# Shaping a minibinder against SUS1

The target is the transcription and mRNA export factor SUS1 from Sistotremastrum.

Target sequence: MSEGDATFIEIHKRFTEKGEWDKIITSLLERLNETGWVDSLRDKSKESARSMETLRFEKLMETLNPHAQGSVPEGVRAEFVEQIRKFLESQIE

Starting binder sequence: MIEPIIEFGAFLVAEGAYEDIRAELDSPEERERIRKDLRRYRRRMERLLRSLFEDIIEFARDQ

The predicted pose of the binder on its target:
Amino acid sequence: MSEGDATFIEIHKRFTEKGEWDKIITSLLERLNETGWVDSLRDKSKESARSMETLRFEKLMETLNPHAQGSVPEGVRAEFVEQIRKFLESQIE
Amino acid sequence: MIEPIIEFGAFLVAEGAYEDIRAELDSPEERERIRKDLRRYRRRMERLLRSLFEDIIEFARDQ
């Protein structure tokens, strides 16, 4: 329980309208947090933002997104894909 | 297919990181510009995720 956790939960509430989808996304983000992915990106985001002469958020995301995509552990990616597959199968009935 | 979801997660992290250092970037004009950038990017991500979610559900129902 931390202030960062409270902020994270608040932002995620915007997706609670989607129900099961939000649960899957929350599970993924929690797994990524356990691996240090969130902490690593937070540090990189601050470093990049401080180094920009004029902070543009779109530019920040252009720098950050490739790193974020490439740093997802393969096992976590596989777990998430499997959760989506099972979710889709449950919707077919 | 998870790429938009990973990008959204990265956006949430970057938004929080910006809030942590906002005082260090102390320029009223820069803060307002960044706030507008954040709102625009958030709307874009929300639309992409909503569209992705609706497409996935539609695909599942057609199976």
């Amino acid at each position: 329980m931390s202030e960062g956790d409270a902020t994270f939960i608040e932002i995620h509430k915007r997706f609670t309208e989607k129900g099961e989808w939000d649960k899957i996304i929350t599970s993924l983000l929690e797994r990524l947090n356990e691996t240090g992915w969130v902490d690593s990106l937070r540090d990189k985001s601050k470093e990049s933002a401080r180094s920009m002469e004029t902070l543009r958020f779109e530019k920040l995301m252009e720098t950050l997104n490739p790193h974020a995509q490439g740093s997802v552990p393969e096992g976590v990616r596989a777990e998430f894909v499997e959760q989506i597959r099972k979710f889709l199968e449950s919707q077919i009935e | 297919m998870i790429e938009p979801i990973i990008e959204f997660g990265a956006f949430l992290v970057a938004e929080g990181a910006y809030e942590d250092i906002r005082a260090e970037l102390d320029s009223p004009e820069e803060r307002e510009r960044i706030r507008k950038d954040l709102r625009r990017y958030r709307r874009r991500m929300e639309r992409l995720l909503r569209s992705l979610f609706e497409d996935i559900i539609e695909f599942a129902r057609d199976q």

Every structure and binding effect described here is predicted by a model, and none is an experimental finding.

## The first helix and its neighbor

What happens if the binder's Ile6, on its first helix, changes to Leu? The mutation is predicted to diminish binding. Ile6 rests against the target's Leu28, Ala68, Gln69 and Val72, whereas Leu keeps only Gln69 and Val72. Both side chains are hydrophobic and equal in size, so branching probably decides the fit. The starting design remains the template, the best design so far, on which each step builds.

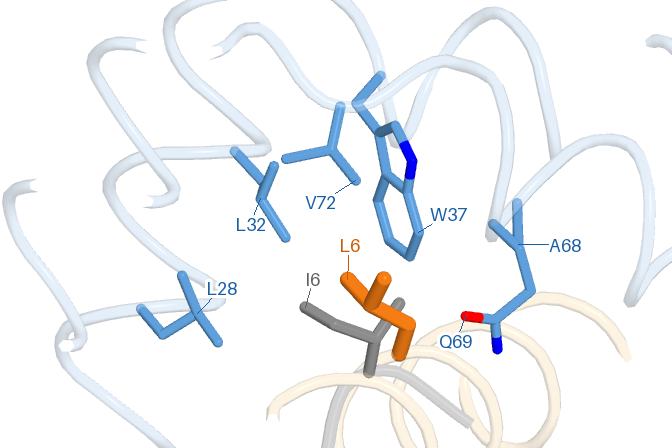
Ile6 to Leu, with the old side chain gray, the new one orange, and target residues including Leu28, Ala68 and Val72 blue. Dashes in these pictures mark polar contacts in a single prediction; only those that persist from model to model count as bonds in the text.

What about reversing a charge on the binder's second helix, Asp37 to Lys? This is predicted to diminish binding sharply. Asp37 forms a salt bridge with target Arg56 and a hydrogen bond to the backbone of target Phe57. Lys would plausibly repel the arginine, although the variant cannot be placed reliably enough to tell.

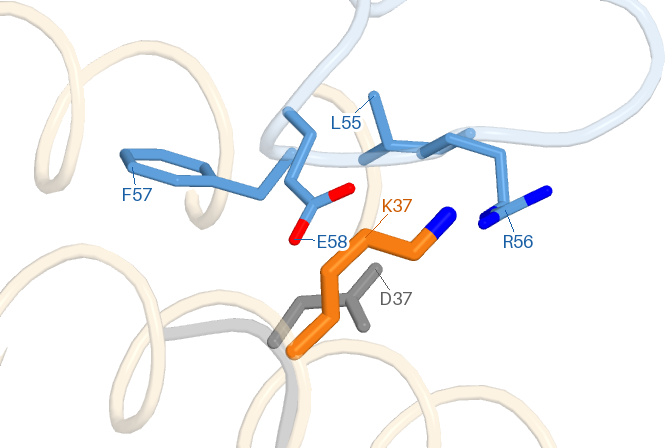
Asp37 to Lys, overlaid on the earlier pose beside target Arg56 and Phe57.

How does the first helix take Glu7 to Ser together with Ala14 to Ser? The pair is predicted to diminish binding. Ser7 trades packing against target Asn65 for hydrogen bonds to Asn65 and Gln69, while Ser14 stays against target Phe57 and bonds to Ser45. However, the binder's Asp37 loses its salt bridge. New hydrogen bonds need not pay, since polar groups give up water to form them.

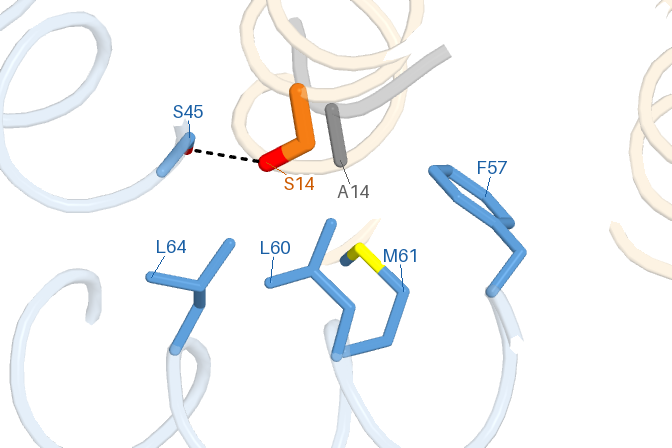
Ala14 to Ser near target Ser45, Phe57 and Met61.

And what of Ala10 to Pro, midway along that helix? It is predicted to diminish binding greatly. Ala10 only grazes the target's Trp37, Leu41, Met61 and Ala68, and the variant has no dependable bound position. Proline lacks the backbone hydrogen that a helix needs, so it probably distorts this one.

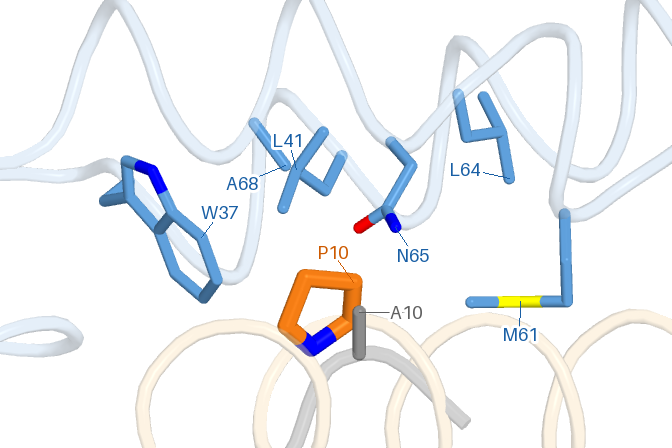
Ala10 to Pro facing target Trp37, Leu41, Met61 and Ala68.

## The edges of the interface

What follows from Ile21 to Glu, late in the binder's first helix, plus Leu25 to Trp in the adjoining loop? Predicted binding stays about the same. Ile21 leans on target Lys46 and Arg50; Glu keeps the former contact and forms a salt bridge with the latter. Binder Glu24 loses its own bridge to Arg50, suggesting a mere exchange of partners. Position 25 finds no lasting contact with either side chain, and the template stands.

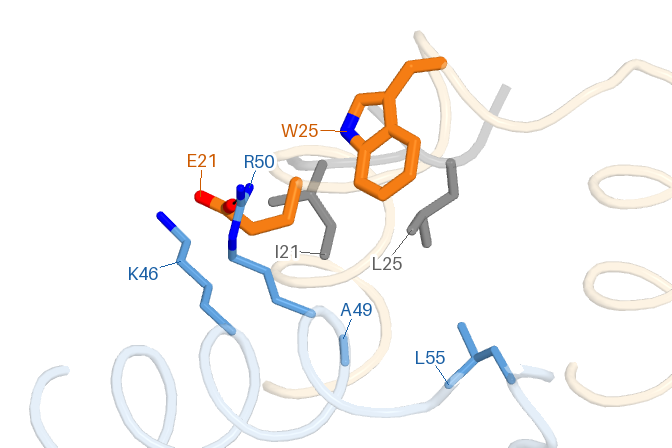
Ile21 to Glu and Leu25 to Trp, with target Lys46, Ala49 and Arg50.

What does Leu12 to Arg do on the first helix? This step is predicted to diminish binding. Leu12 just brushes target Leu29, and Arg lies more fully against it, so the contacts alone do not explain the result. Holding a charge beside a hydrophobic side chain may be the cost.

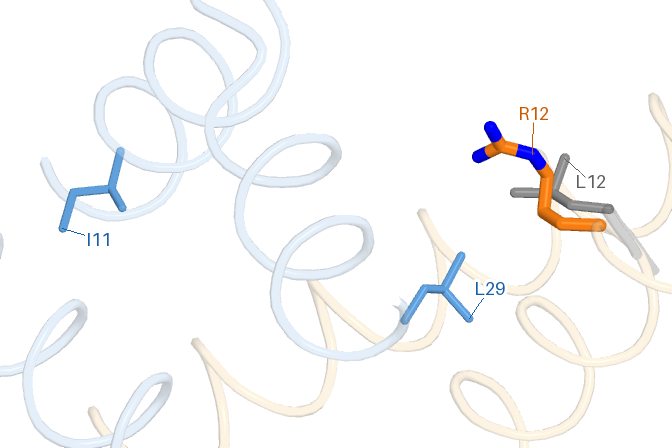
Leu12 to Arg beside target Ile11 and Leu29.

How do Phe53 to Arg and Glu58 to Arg, both on the second helix, fare? Together they are predicted to boost binding, and both enter the template. Arg53 lies against target Trp21 as Phe did, while position 58, previously without a steady partner, now skims target Phe8. Binder Leu52 also reaches Trp21, and binder Arg33 meets target Arg56. Arginine can interact favorably with aromatic rings, which may help, but neither mutation can be credited alone.

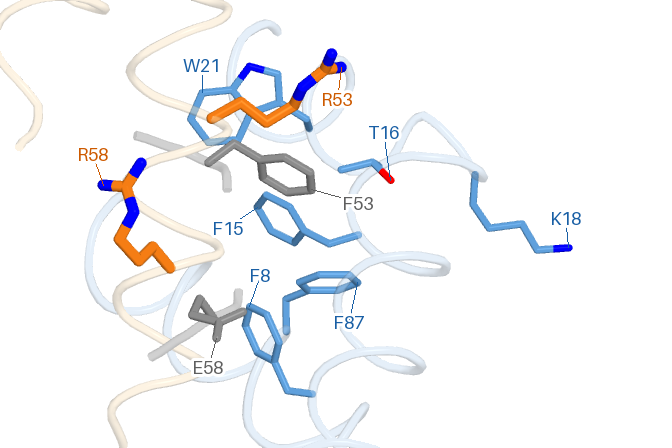
Phe53 to Arg and Glu58 to Arg, with target Phe8, Trp21 and Phe87.

On this template, what comes of Glu24 to Asp in the first helix and Arg61 to Glu in the second? The combination is predicted to diminish binding. Asp24 preserves the salt bridge to target Arg50, but Glu61 gives up the contact Arg made with target Phe8. Binder Arg33 and Asp37 also lose contacts with target Arg56, so the cost may arise at either site.

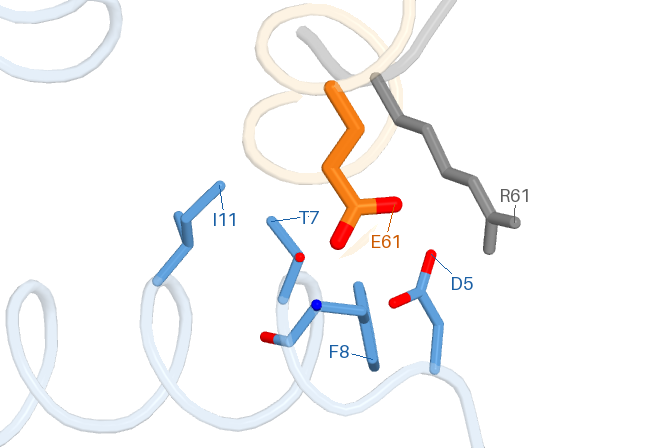
Arg61 to Glu near target Asp5, Phe8 and Ile11.

## The hydrophobic face of the first helix

What if the binder gains bulk through Ala10 to Ile and, on the second helix, Leu49 to Phe? Binding is predicted to be essentially unchanged. Ile10 settles against the target residues Ala only grazed, plus Asn65, and Phe49 exchanges a faint contact with target Trp21 for packing against Ile25. Losses elsewhere, including binder Ile6 against target Ala68 and the Asp37 salt bridge, may cancel these gains. Neither mutation is kept.

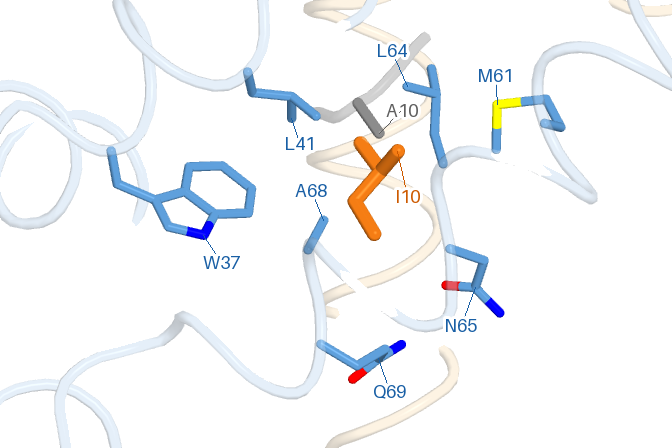
Ala10 to Ile among target Trp37, Leu41, Met61, Asn65 and Ala68.

How about Ala10 to Asp with Ala14 to Tyr, a turn apart? These are predicted to diminish binding severely. Asp10 presses on target Met61 and Ala68, and Tyr14 spreads beyond target Phe57 to Ser45, Leu60 and Met61, while binder Glu7 and Ile21 lose contacts. A charge in hydrophobic surroundings and crowding by the large ring are both plausible causes.

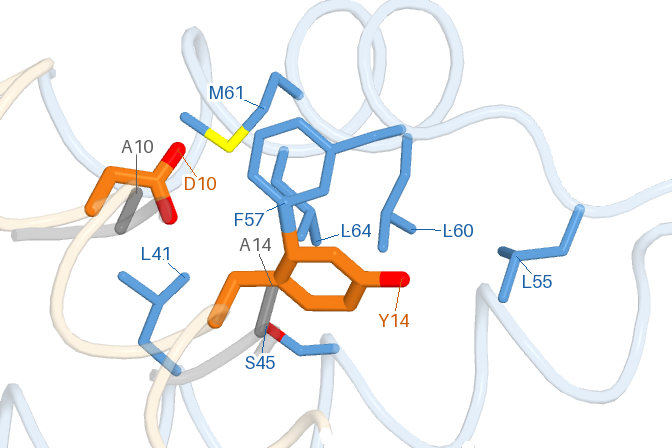
Ala14 to Tyr and Ala10 to Asp, with target Ser45, Phe57, Leu60 and Met61.

Nearer the start of that helix, what do Ile5 to Asp and Glu7 to Tyr bring? They are predicted to diminish binding by a wide margin. Ile5 nestles among the target's Trp21, Ile25, Leu28 and Phe80, of which Asp retains only Ile25. Tyr7 keeps target Asn65 and adds Met61, but the Asp37 salt bridge disappears. Putting an acid into a hydrophobic cluster seems the likeliest problem, though it is not tested alone.

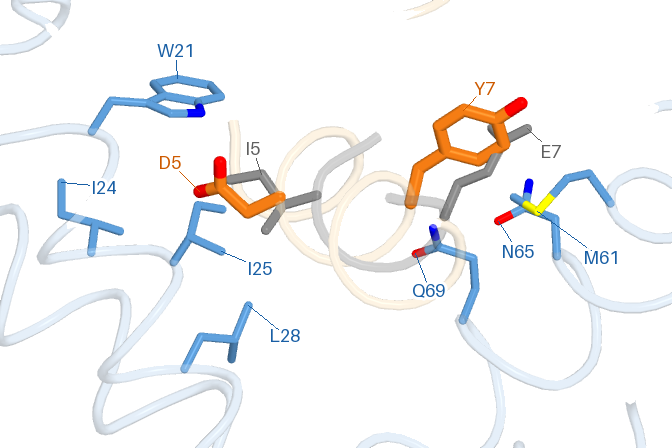
Ile5 to Asp and Glu7 to Tyr, with target Trp21, Ile25, Leu28, Met61 and Asn65.

## Around the target's Phe57 and Trp21

What happens when Glu7 to Ser is paired with Leu38 to Asn on the second helix? This step is predicted to diminish binding strongly. Ser7 again hydrogen bonds to target Asn65 and Gln69, and the Asp37 salt bridge is again lost. Asn38 still touches target Phe57, but a polar amide is probably a poorer partner for that ring than leucine.

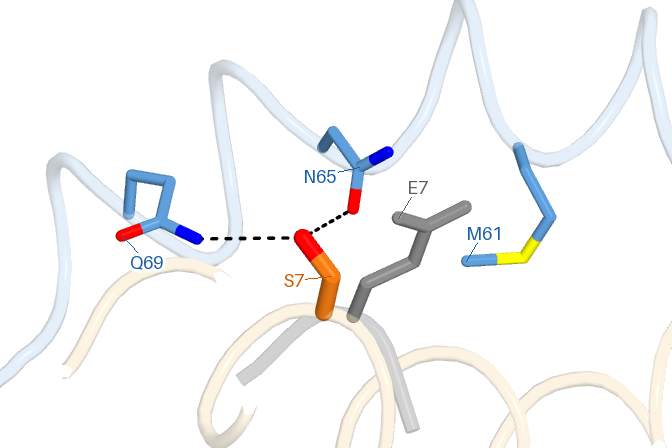
Glu7 to Ser beside target Met61, Asn65 and Gln69.

What is the effect of Tyr18 to Ala, on the first helix? It is predicted to boost binding, and Ala18 joins the template. Tyr18 contacts target Leu55 and Phe57 and hydrogen bonds to the Phe57 backbone; Ala keeps only the packing against Phe57. Binder Ile21 now reaches target Ala49 and Leu55, although binder Val13 and Asp20 lose contacts. Perhaps removing the ring lets this end of the helix seat more comfortably.

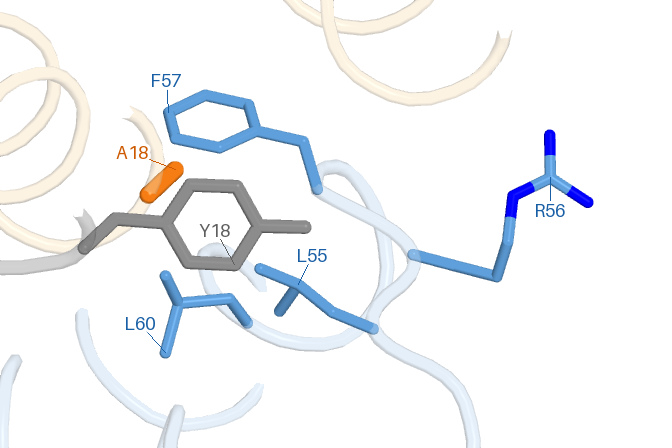
Tyr18 to Ala near target Leu55, Arg56 and Phe57.

Where do Phe11 to Leu on the first helix and Arg33 to Gln on the second lead? The two are predicted to diminish binding substantially. Phe11 spans target Phe57 and Met61, while Leu reaches only Phe57. Arg33, despite the like charge, lies along target Arg56 and hydrogen bonds to the backbone of target Leu55; Gln loses that bond and hardly meets Arg56. Either loss could matter.

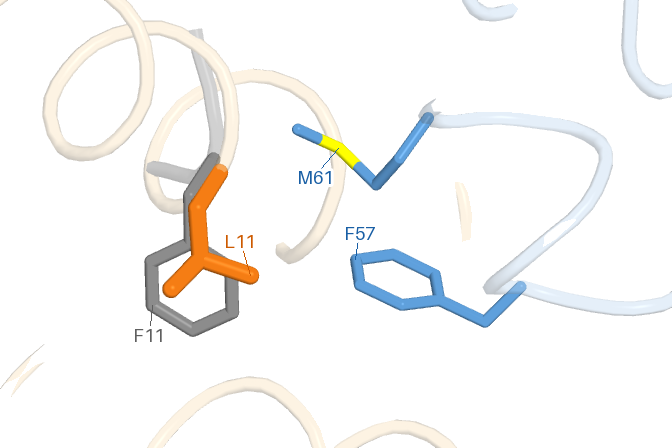
Phe11 to Leu beside target Phe57 and Met61.

What about Glu46 to Asp and Arg53 to Tyr, both on the second helix? This pair is predicted to boost binding and is carried into the template. Position 46 has no steady target contact before or after. Tyr53 keeps target Trp21 and adds Phe87, while binder Ile56 and Phe59 gain target Phe87 and Leu88, respectively. The contacts point toward tyrosine's broader aromatic packing, though its share is not isolated.

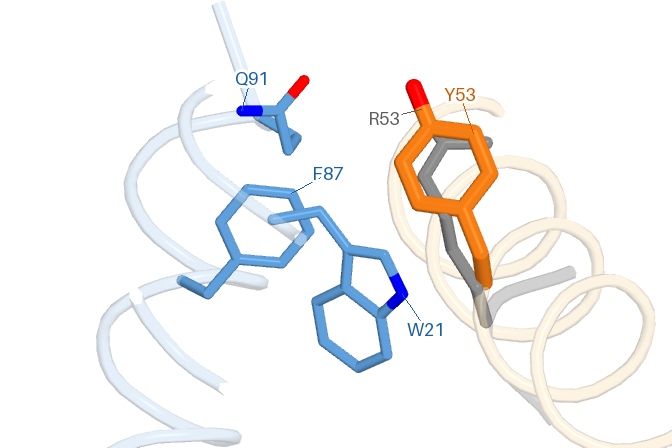
Arg53 to Tyr with target Trp21, Phe87 and Gln91.

How does the same helix respond to Ile34 to Tyr and Leu52 to Ala? The mutations are predicted to diminish binding steeply. Tyr34 keeps target Leu55 and adds Phe57, but binder Ala18 loses its contact with that ring. Ala52 no longer reaches target Trp21. Crowding at one site and a gap at the other may both contribute.

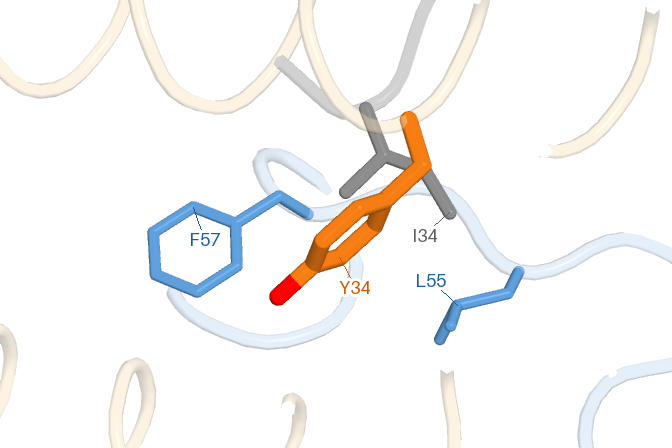
Ile34 to Tyr against target Leu55 and Phe57.

## The whole interface

The best design carries Tyr18 to Ala, Glu46 to Asp, Phe53 to Tyr (by way of Arg) and Glu58 to Arg. Together these are predicted to boost binding greatly over the start, with a confidently modelled interface.

Final binder sequence: MIEPIIEFGAFLVAEGAAEDIRAELDSPEERERIRKDLRRYRRRMDRLLRSLYEDIIRFARDQ

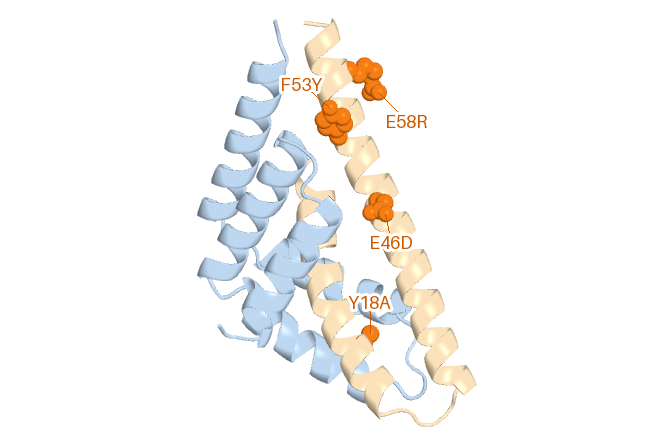
The final complex, with the target pale blue, the binder pale orange and side chains that differ from the start as orange spheres.

So what does SUS1 want from a binder? The predictions favor a hydrophobic first helix, with Ile5 and Ile6 near target Phe80, and a collar of binder Phe11, Ala14, Ala18 and Leu38 around target Phe57. Position 18 does better with alanine than tyrosine. Beside target Arg56 they favor Asp37 and Arg33, both bonding to the target's backbone. Farther along, they favor Leu52 against target Trp21 and a tyrosine at 53 spanning target Trp21 and Phe87.

They disfavor proline at binder position 10, leucine at 6, arginine at 12 and lysine at 37. Less certainly, because the mutations come in pairs, they discourage acids at 5 and 10 and polar or bulkier replacements around target Phe57. Added contacts alone do not ensure better predicted binding, so each needs weighing against what it displaces.